# Side-chain changes in a minibinder against a Roseateles PilZ domain protein

The target is a PilZ domain-containing protein from unclassified Roseateles, and the sequence used may be just one domain of it. The site is a surface of β-strands with an adjoining loop, faced by helices 2 and 4 of a 90-residue minibinder.

Target sequence: MSTEKDDRRSGSRQVLRTKAQLLFQEGLLLEARTLNLSISGMAIVADGPVAPGTTFALRCFLPVAGSKVELVTQARVVHSIFSNAEGGFAIGIVFVKPSVEVLSLISRALGASR

Starting binder: MKEELLKALEESLKDLKKKIKDPDAFQFGALMLIIIIEDLIEIGDNFSVEFVRKKIKNAIKKLPNDLEEAQEAMREFRKKLLEEVRKQNQ

Here is the predicted structure of the unmutated complex.
Amino acid sequence: MSTEKDDRRSGSRQVLRTKAQLLFQEGLLLEARTLNLSISGMAIVADGPVAPGTTFALRCFLPVAGSKVELVTQARVVHSIFSNAEGGFAIGIVFVKPSVEVLSLISRALGASR
Amino acid sequence: MKEELLKALEESLKDLKKKIKDPDAFQFGALMLIIIIEDLIEIGDNFSVEFVRKKIKNAIKKLPNDLEEAQEAMREFRKKLLEEVRKQNQ
């Protein structure tokens, strides 16, 4: 079942272009880059395929008040499709049980962007 | 020292696997251990790998199995550990 309505309910999405690391079960570490951020998730581009429903640990750096602050949290793939335009696999993700600290960080990053 | 830290990472990942059965908590913990080791490699070699390995082992023993609680515990542990190690570099 699609979680597309969660993206619509999240409100604002903000452009975010930074590097990300995704750690999957069995130790697979993929490098990725982010496309945008919302309170509930991200769009990212990765060099390898990731099946919808897959969970992983995510690391990236969010701009907060002129600095970059590390985000580490669990996420789940909602949608994954190869995109020639993005030069990789375009992936929609949602955060899984983000802690209060993670939510605060994301909120500050979204608020600091103007 | 890099080789010693990578061995410590391998040992710590084995400890984590024995402690945490929830796949999401394990994935998060494993990434945090990798990050901690990367941080230590960046700091250099003015600390004891045996000291750090023992701190990591003890922190893993205390980890709760719940994802949210494990996340908070690992974030706090990393902060405290790096503060201690950086103080040794002053």
């Amino acid at each position: 079942m699609s979680t597309e309505k969660d993206d619509r309910r999240s409100g604002s999405r903000q452009v975010l272009r930074t590097k990300a690391q995704l750690l999957f079960q069995e130790g697979l570490l993929l490098e990725a880059r982010t496309l945008n951020l919302s309170i509930s998730g991200m769009a990212i581009v990765a060099d390898g395929p990731v099946a919808p429903g897959t969970t992983f640990a995510l690391r990236c750096f969010l701009p907060v008040a002129g600095s970059k602050v590390e985000l580490v949290t669990q996420a789940r793939v909602v949608h994954s499709i190869f995109s020639n335009a993005e030069g990789g696999f375009a992936i929609g993700i949602v955060f899984v049980k983000p802690s209060v600290e993670v939510l605060s960080l994301i909120s500050r990053a979204l608020g600091a962007s103007r | 020292m890099k080789e010693e830290l990578l061995k410590a990472l391998e040992e710590s990942l084995k400890d984590l696997k024995k402690k945490i059965k929830d796949p999401d908590a394990f994935q998060f913990g494993a990434l945090m251990l990798i990050i901690i080791i990367e941080d230590l490699i960046e700091i250099g070699d003015n600390f004891s790998v045996e000291f750090v390995r023992k701190k990591i082992k003890n922190a893993i023993k205390k980890l709760p199995n719940d994802l949210e609680e494990a996340q908070e515990a690992m974030r706090e542990f990393r902060k405290k550990l790096l503060e201690e190690v950086r103080k040794q570099n002053q």

Nothing here was measured: all structures and effects came from a structure prediction model. Each mutant carried one change to the binder and was compared with the best design so far.

## The edge of the interface and beyond

D24E was predicted to be damaging. Asp24, on helix 2, had packed against and hydrogen-bonded to target Thr55 and Gln74. With glutamate, the model could not place the binder confidently. The charge was the same, so the extra methylene may have carried the carboxylate past its partners. The starting design stayed.

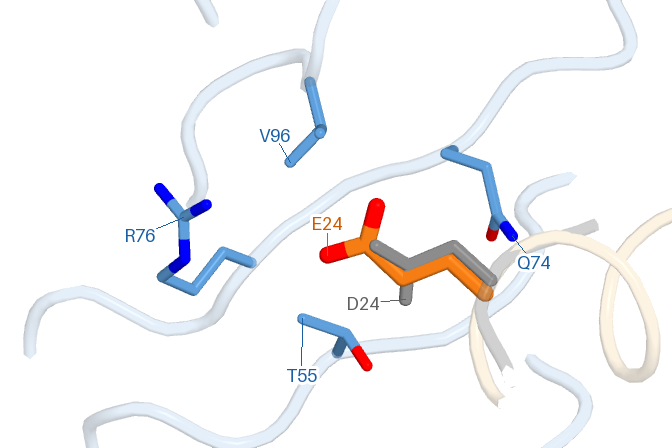
D24E beside target Thr55, Gln74, Arg76 and Val96, with the old side chain gray, the new one orange and target residues blue. The close-ups each come from a single predicted structure, whose polar contacts are dashed; the text goes by what most predictions agree on, which may be fewer bonds.

S12A, in helix 1, was predicted to be advantageous and became the best design so far. Neither serine nor alanine made steady contact with the target. On helix 4, however, Leu67 began packing against target Lys97, and Gln71 gained a hydrogen bond to that lysine's backbone. Alanine favors helices more than serine does, so it may have helped indirectly by steadying the fold.

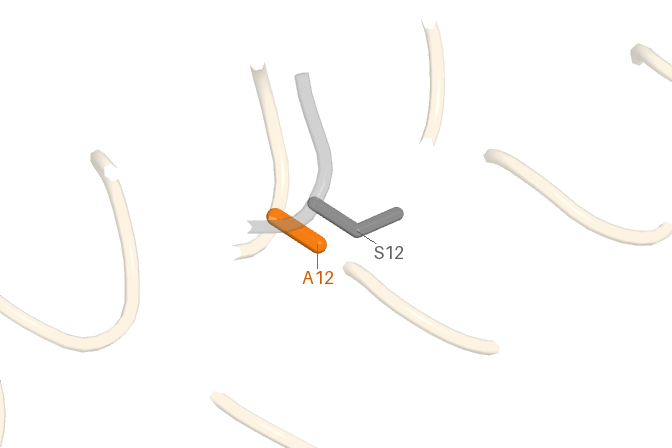
S12A, with no target residue close enough to draw.

An advantageous effect was predicted for R75T, which was also kept. Arg75, on helix 4, had made a hydrogen bond to the backbone of target Val72 and a salt bridge to target Glu101. Threonine only grazed Glu101. The lost contacts did not explain the gain, though a long, flexible arginine may have been awkward to accommodate here.

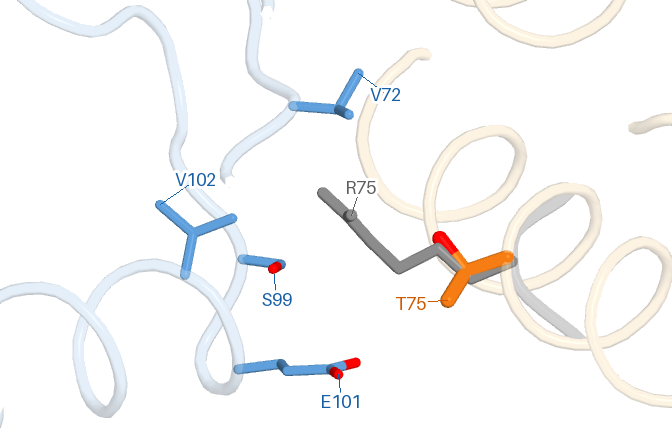
R75T near target Val72, Ser99, Glu101 and Val102.

M1N was predicted to be advantageous and was carried forward with S12A and R75T. Neither residue at the binder's N-terminus touched the target steadily. Elsewhere, binder Gln27 gained packing against target Phe24 and a hydrogen bond to target Gln25, while binder Ile34 lost contact with target Leu23. How so remote a change shifted these contacts was unclear.

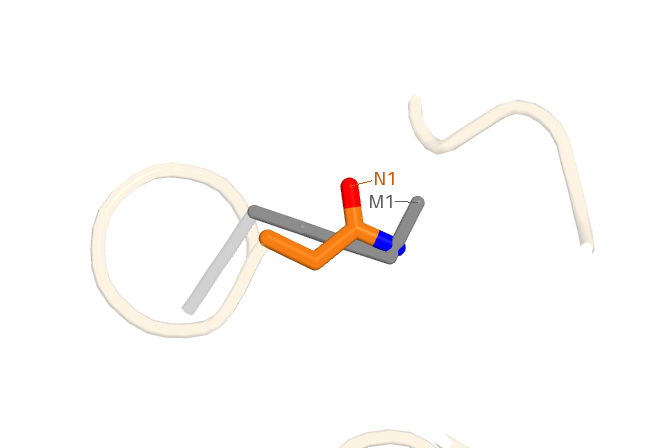
M1N, with no target residue within drawing range.

The reversion T75R was predicted to be strongly damaging. Thr75 by now had no steady target contact. Arginine recovered its hydrogen bond to the backbone of target Val72, but binder Gln71 lost its bond to the backbone of target Lys97. One reading is that arginine reached its partner at the expense of how helix 4 sat against the loop. Threonine stayed.

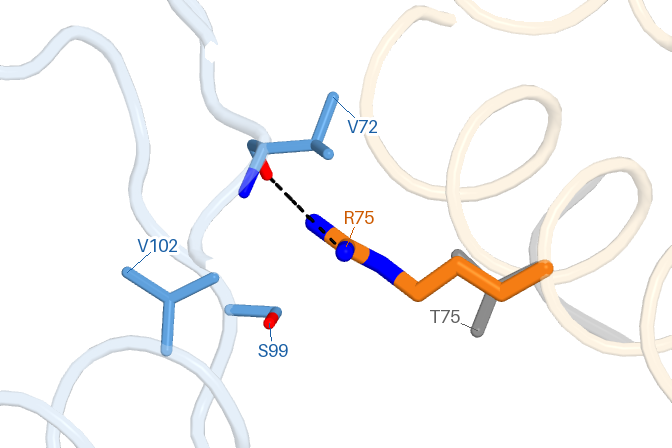
T75R near target Val72, Ser99 and Val102.

## The strand face and helix 4

Q27V was rejected, with a predicted effect that was severely damaging. Gln27, on helix 2, had packed against target Phe24 and hydrogen-bonded to Gln25, Gln74 and Thr55, including the Thr55 backbone. Valine packed against target Leu23, Phe24, Gln25, Phe56 and Ala57, and binder Asp24 gained packing on target Thr55. But valine's side chain cannot form hydrogen bonds, and broader packing apparently could not replace them.

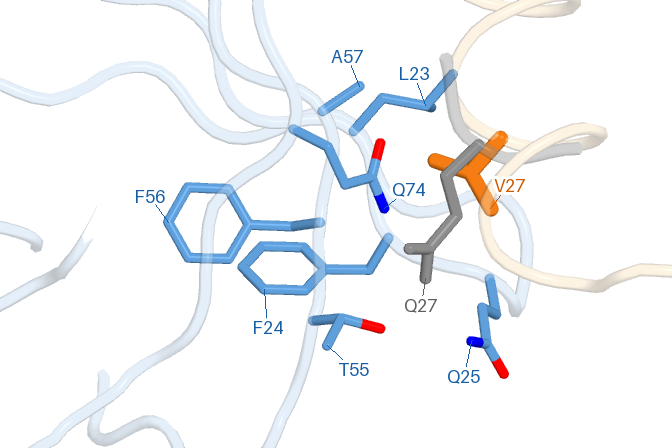
Q27V among target Leu23, Phe24, Gln25, Thr55, Phe56, Ala57 and Gln74.

R78Q was likewise predicted to be highly damaging and was dropped. Arg78, on helix 4, had formed a salt bridge with target Glu70 while lying near the like-charged target Arg59. Neutral glutamine would remove both the attraction and the repulsion, and it left the binding arrangement uncertain. The salt bridge was probably worth more than the repulsion cost.

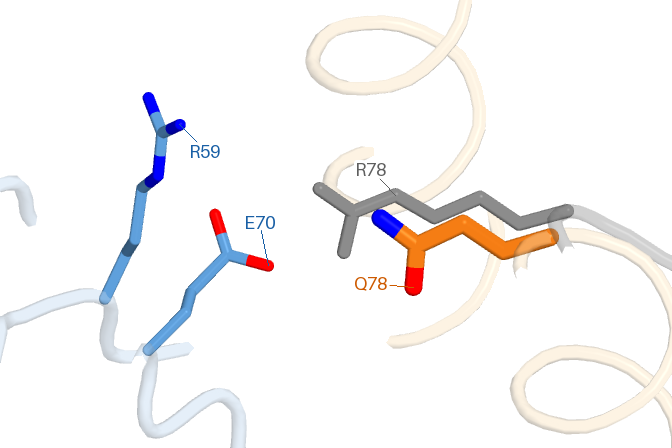
R78Q with target Arg59 and Glu70.

For L31I, the prediction was very damaging, so leucine stayed. Leu31, on helix 2, had rested on a hydrophobic patch formed by target Leu23, Ala57 and Leu58. The isoleucine mutant gave no reliable model of the complex. These isomers differ in where they branch, which suggested that the patch needed a particular shape as well as a nonpolar partner.

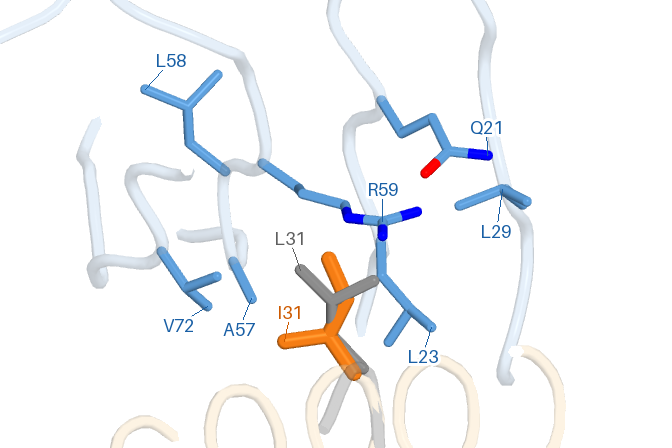
L31I facing target Leu23, Ala57, Leu58 and their neighbors.

The same swap on helix 4, L67I, was predicted to be heavily damaging and was not kept. Leu67 had packed against target Gln74 and Lys97, whereas isoleucine hardly reached either. Branching at the β-carbon puts more bulk near the helix backbone, probably leaving less to lie against those long target side chains.

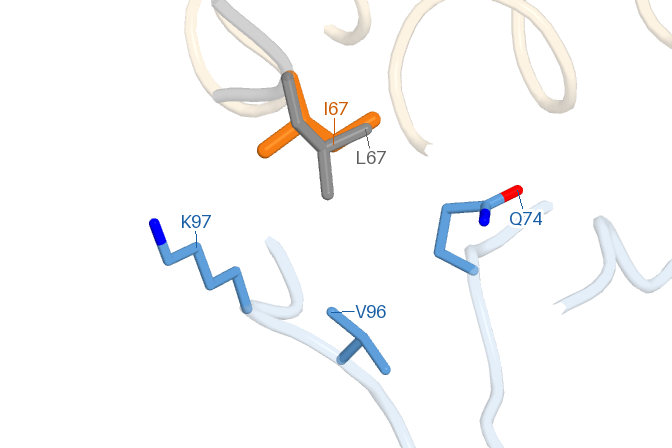
L67I beside target Gln74, Val96 and Lys97.

L31K was predicted to be severely damaging and was discarded. Leucine's packing against target Leu23, Ala57 and Leu58 gave way to a complex the model could not settle on. Lysine would bring a charge onto a nonpolar patch, close to the positive target Arg59, and the cost of burying it was a likely cause.

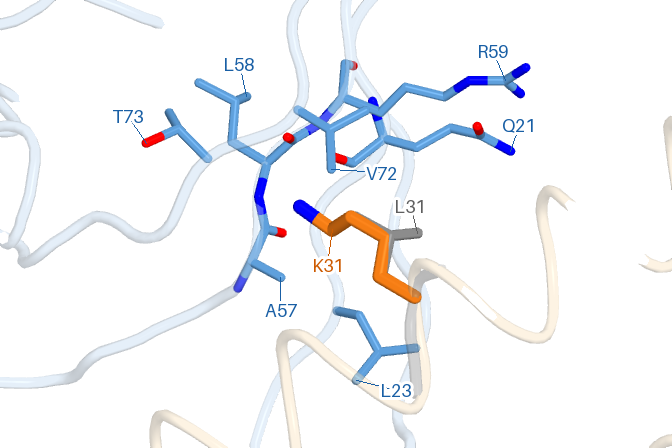
L31K laid onto the earlier design's pose, near target Leu23, Ala57, Leu58 and Arg59.

## Around the rim

A strongly damaging effect was predicted for the charge reversal E68K, so glutamate stayed. Glu68, on helix 4, had packed against target Lys97. The new lysine made no steady target contact, and binder Gln71 lost its hydrogen bond to the Lys97 backbone. Although the original contact was not a salt bridge, repulsion between the lysines could have eased helix 4 away from the loop.

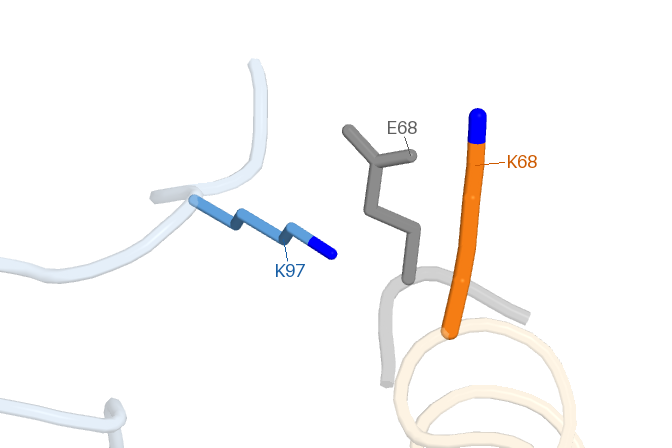
E68K next to target Lys97.

E38D kept the charge but was predicted to be very damaging, and it was set aside. Glu38, on helix 2, had formed a salt bridge with target Arg59. Aspartate, a methylene shorter, had no lasting target contact, and binder Gln27 lost its hydrogen bond to target Gln25. The acid apparently needed glutamate's reach.

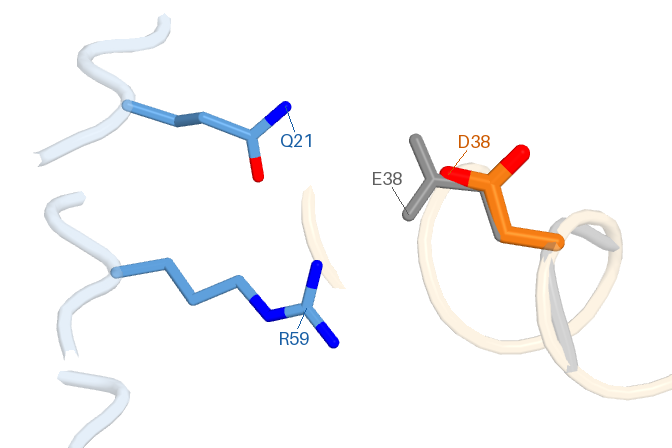
E38D with target Gln21 and Arg59.

A30V was predicted to be damaging, so alanine was retained. Both residues packed against target Leu23 from helix 2, so the added bulk found no new partner, and the hydrogen bond between binder Gln27 and target Gln25 disappeared. Valine may have nudged the helix enough to disturb that bond one turn away.

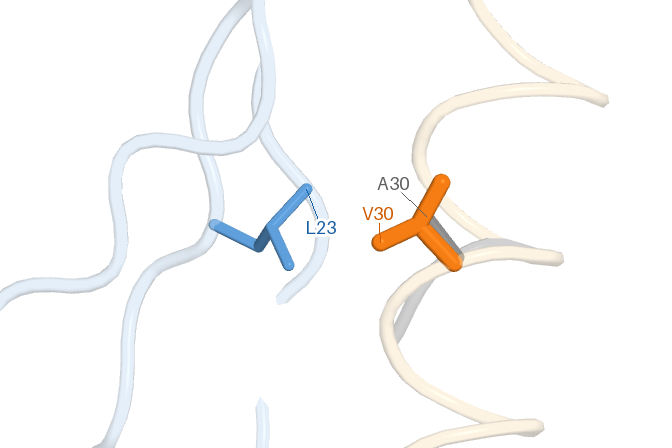
A30V against target Leu23.

The prediction for P23N was also damaging, and proline stayed. Pro23, early in helix 2, had only brushed target Gln25. Asparagine packed against Gln25 and hydrogen-bonded to it and to target Thr55, but binder Gln27 lost its own bond to Gln25. The new amide may have competed for that partner, or the helix may have missed proline's rigidity.

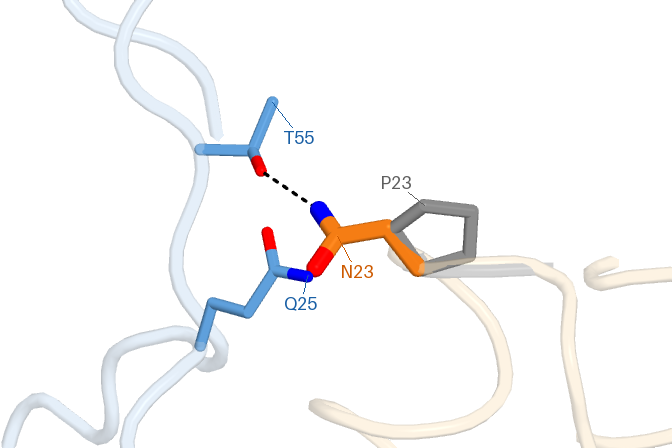
P23N near target Gln25 and Thr55.

## Across the strand face

Q27I was predicted to be highly damaging and was rejected. Isoleucine packed against target Leu23, Gln25, Phe56 and Ala57 but made none of glutamine's hydrogen bonds. On helix 4, Leu67 also lost its packing on target Gln74, and Gln71 its bond to the backbone of target Lys97. As with valine, a nonpolar side chain seemed a poor match for the polar groups here.

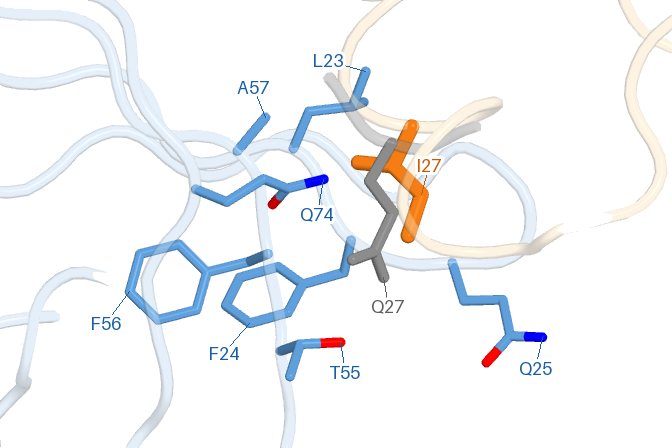
Q27I among target Leu23, Phe24, Gln25, Thr55, Phe56, Ala57 and Gln74.

R78K, a conservative change, was predicted to be strongly damaging and was not adopted. Lysine kept the salt bridge to target Glu70 and no longer lay close to target Arg59, while binder Gln27 lost its bond to target Gln25. The local contacts did not explain so large a drop. Taken with R78Q, the result suggested that arginine's reach or its flat guanidinium group mattered beyond charge alone.

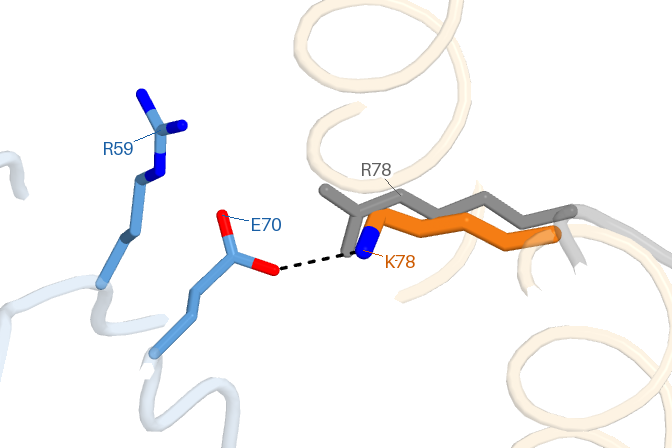
R78K with target Arg59 and Glu70.

For Q27K, a severely damaging effect was predicted, so glutamine remained. Lysine packed against target Phe24, Gln25 and Thr55 and still hydrogen-bonded to Thr55, backbone included, but the bonds to target Gln25 and Gln74 were gone. An amide can both donate and accept hydrogen bonds, whereas lysine's amine only donates. That versatility was plausibly what all the replacements at this position lacked.

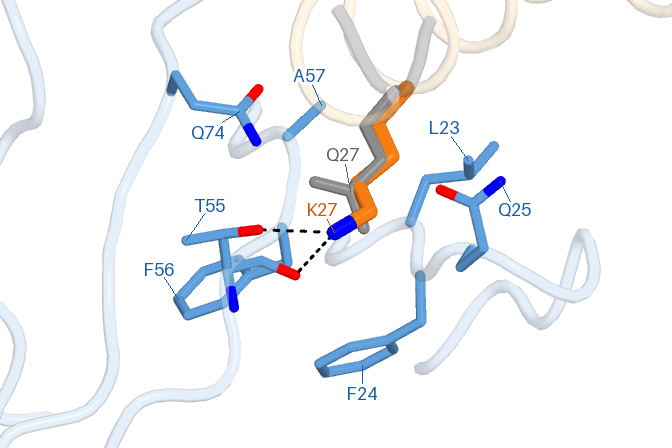
Q27K among target Phe24, Gln25, Thr55, Gln74 and their neighbors.

L31V was predicted to be very damaging and was dropped. Where leucine had covered target Leu23, Ala57 and Leu58, valine left the binder without a dependable placement. Being shorter and β-branched, it probably could not fill the same space. With the isoleucine and lysine results, this pointed to a need for leucine's shape and nonpolar character together.

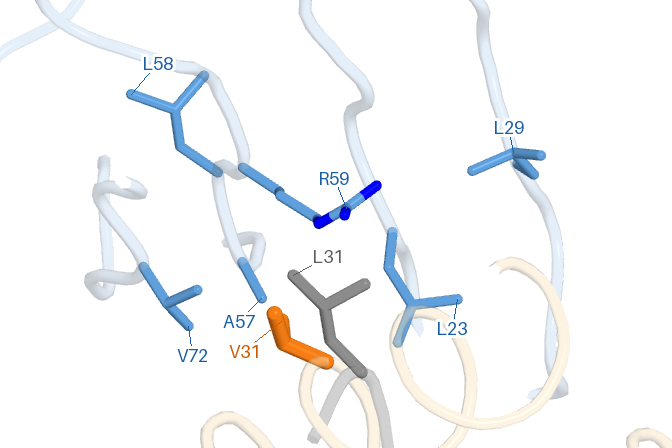
L31V facing target Leu23, Ala57, Leu58 and their neighbors.

## The whole interface

The best design overall was M1N/S12A/R75T. It was predicted to be strongly advantageous relative to the start, and its interface was modelled with confidence. None of its changed side chains made steady contact with the target, so their benefit was probably indirect.

Final binder: NKEELLKALEEALKDLKKKIKDPDAFQFGALMLIIIIEDLIEIGDNFSVEFVRKKIKNAIKKLPNDLEEAQEAMTEFRKKLLEEVRKQNQ

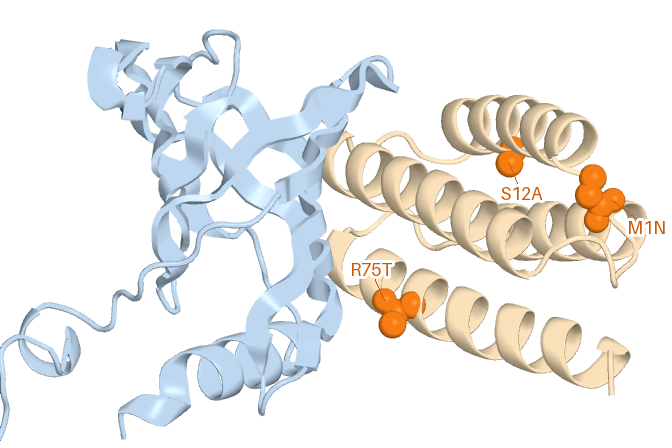
The final complex, with the target pale blue, the binder pale orange and the side chains that differ from the start as orange spheres.

## What this target wants from a binder

The predictions favored a helix 2 with Leu31 on the target's Leu23, Ala57 and Leu58 patch, and Gln27 bridging target Gln25, Thr55 and Gln74. Around these, they preferred a small Ala30, proline at position 23, a short Asp24 against target Gln74 and a longer Glu38 reaching target Arg59. Binder Phe28, Met32 and Ile35 added hydrophobic packing around target Val72, though they were never varied.

On helix 4, the predictions favored Arg78 paired with target Glu70, and Leu67 and Glu68 against target Lys97. The untested Gln71 bonded to that lysine's backbone. Threonine was preferred to arginine at position 75, and away from the interface, Asn1 and Ala12 were preferred to the original residues.

The changes to avoid, by these predictions, were β-branched residues at binder positions 27, 30, 31 and 67, lysine at 27, 31, 68 and 78, and a neutral glutamine at 78. Even swaps that preserved charge were predicted to be damaging when they altered reach or shape, and added contacts did not pay when they came at the expense of Gln27's hydrogen bonds.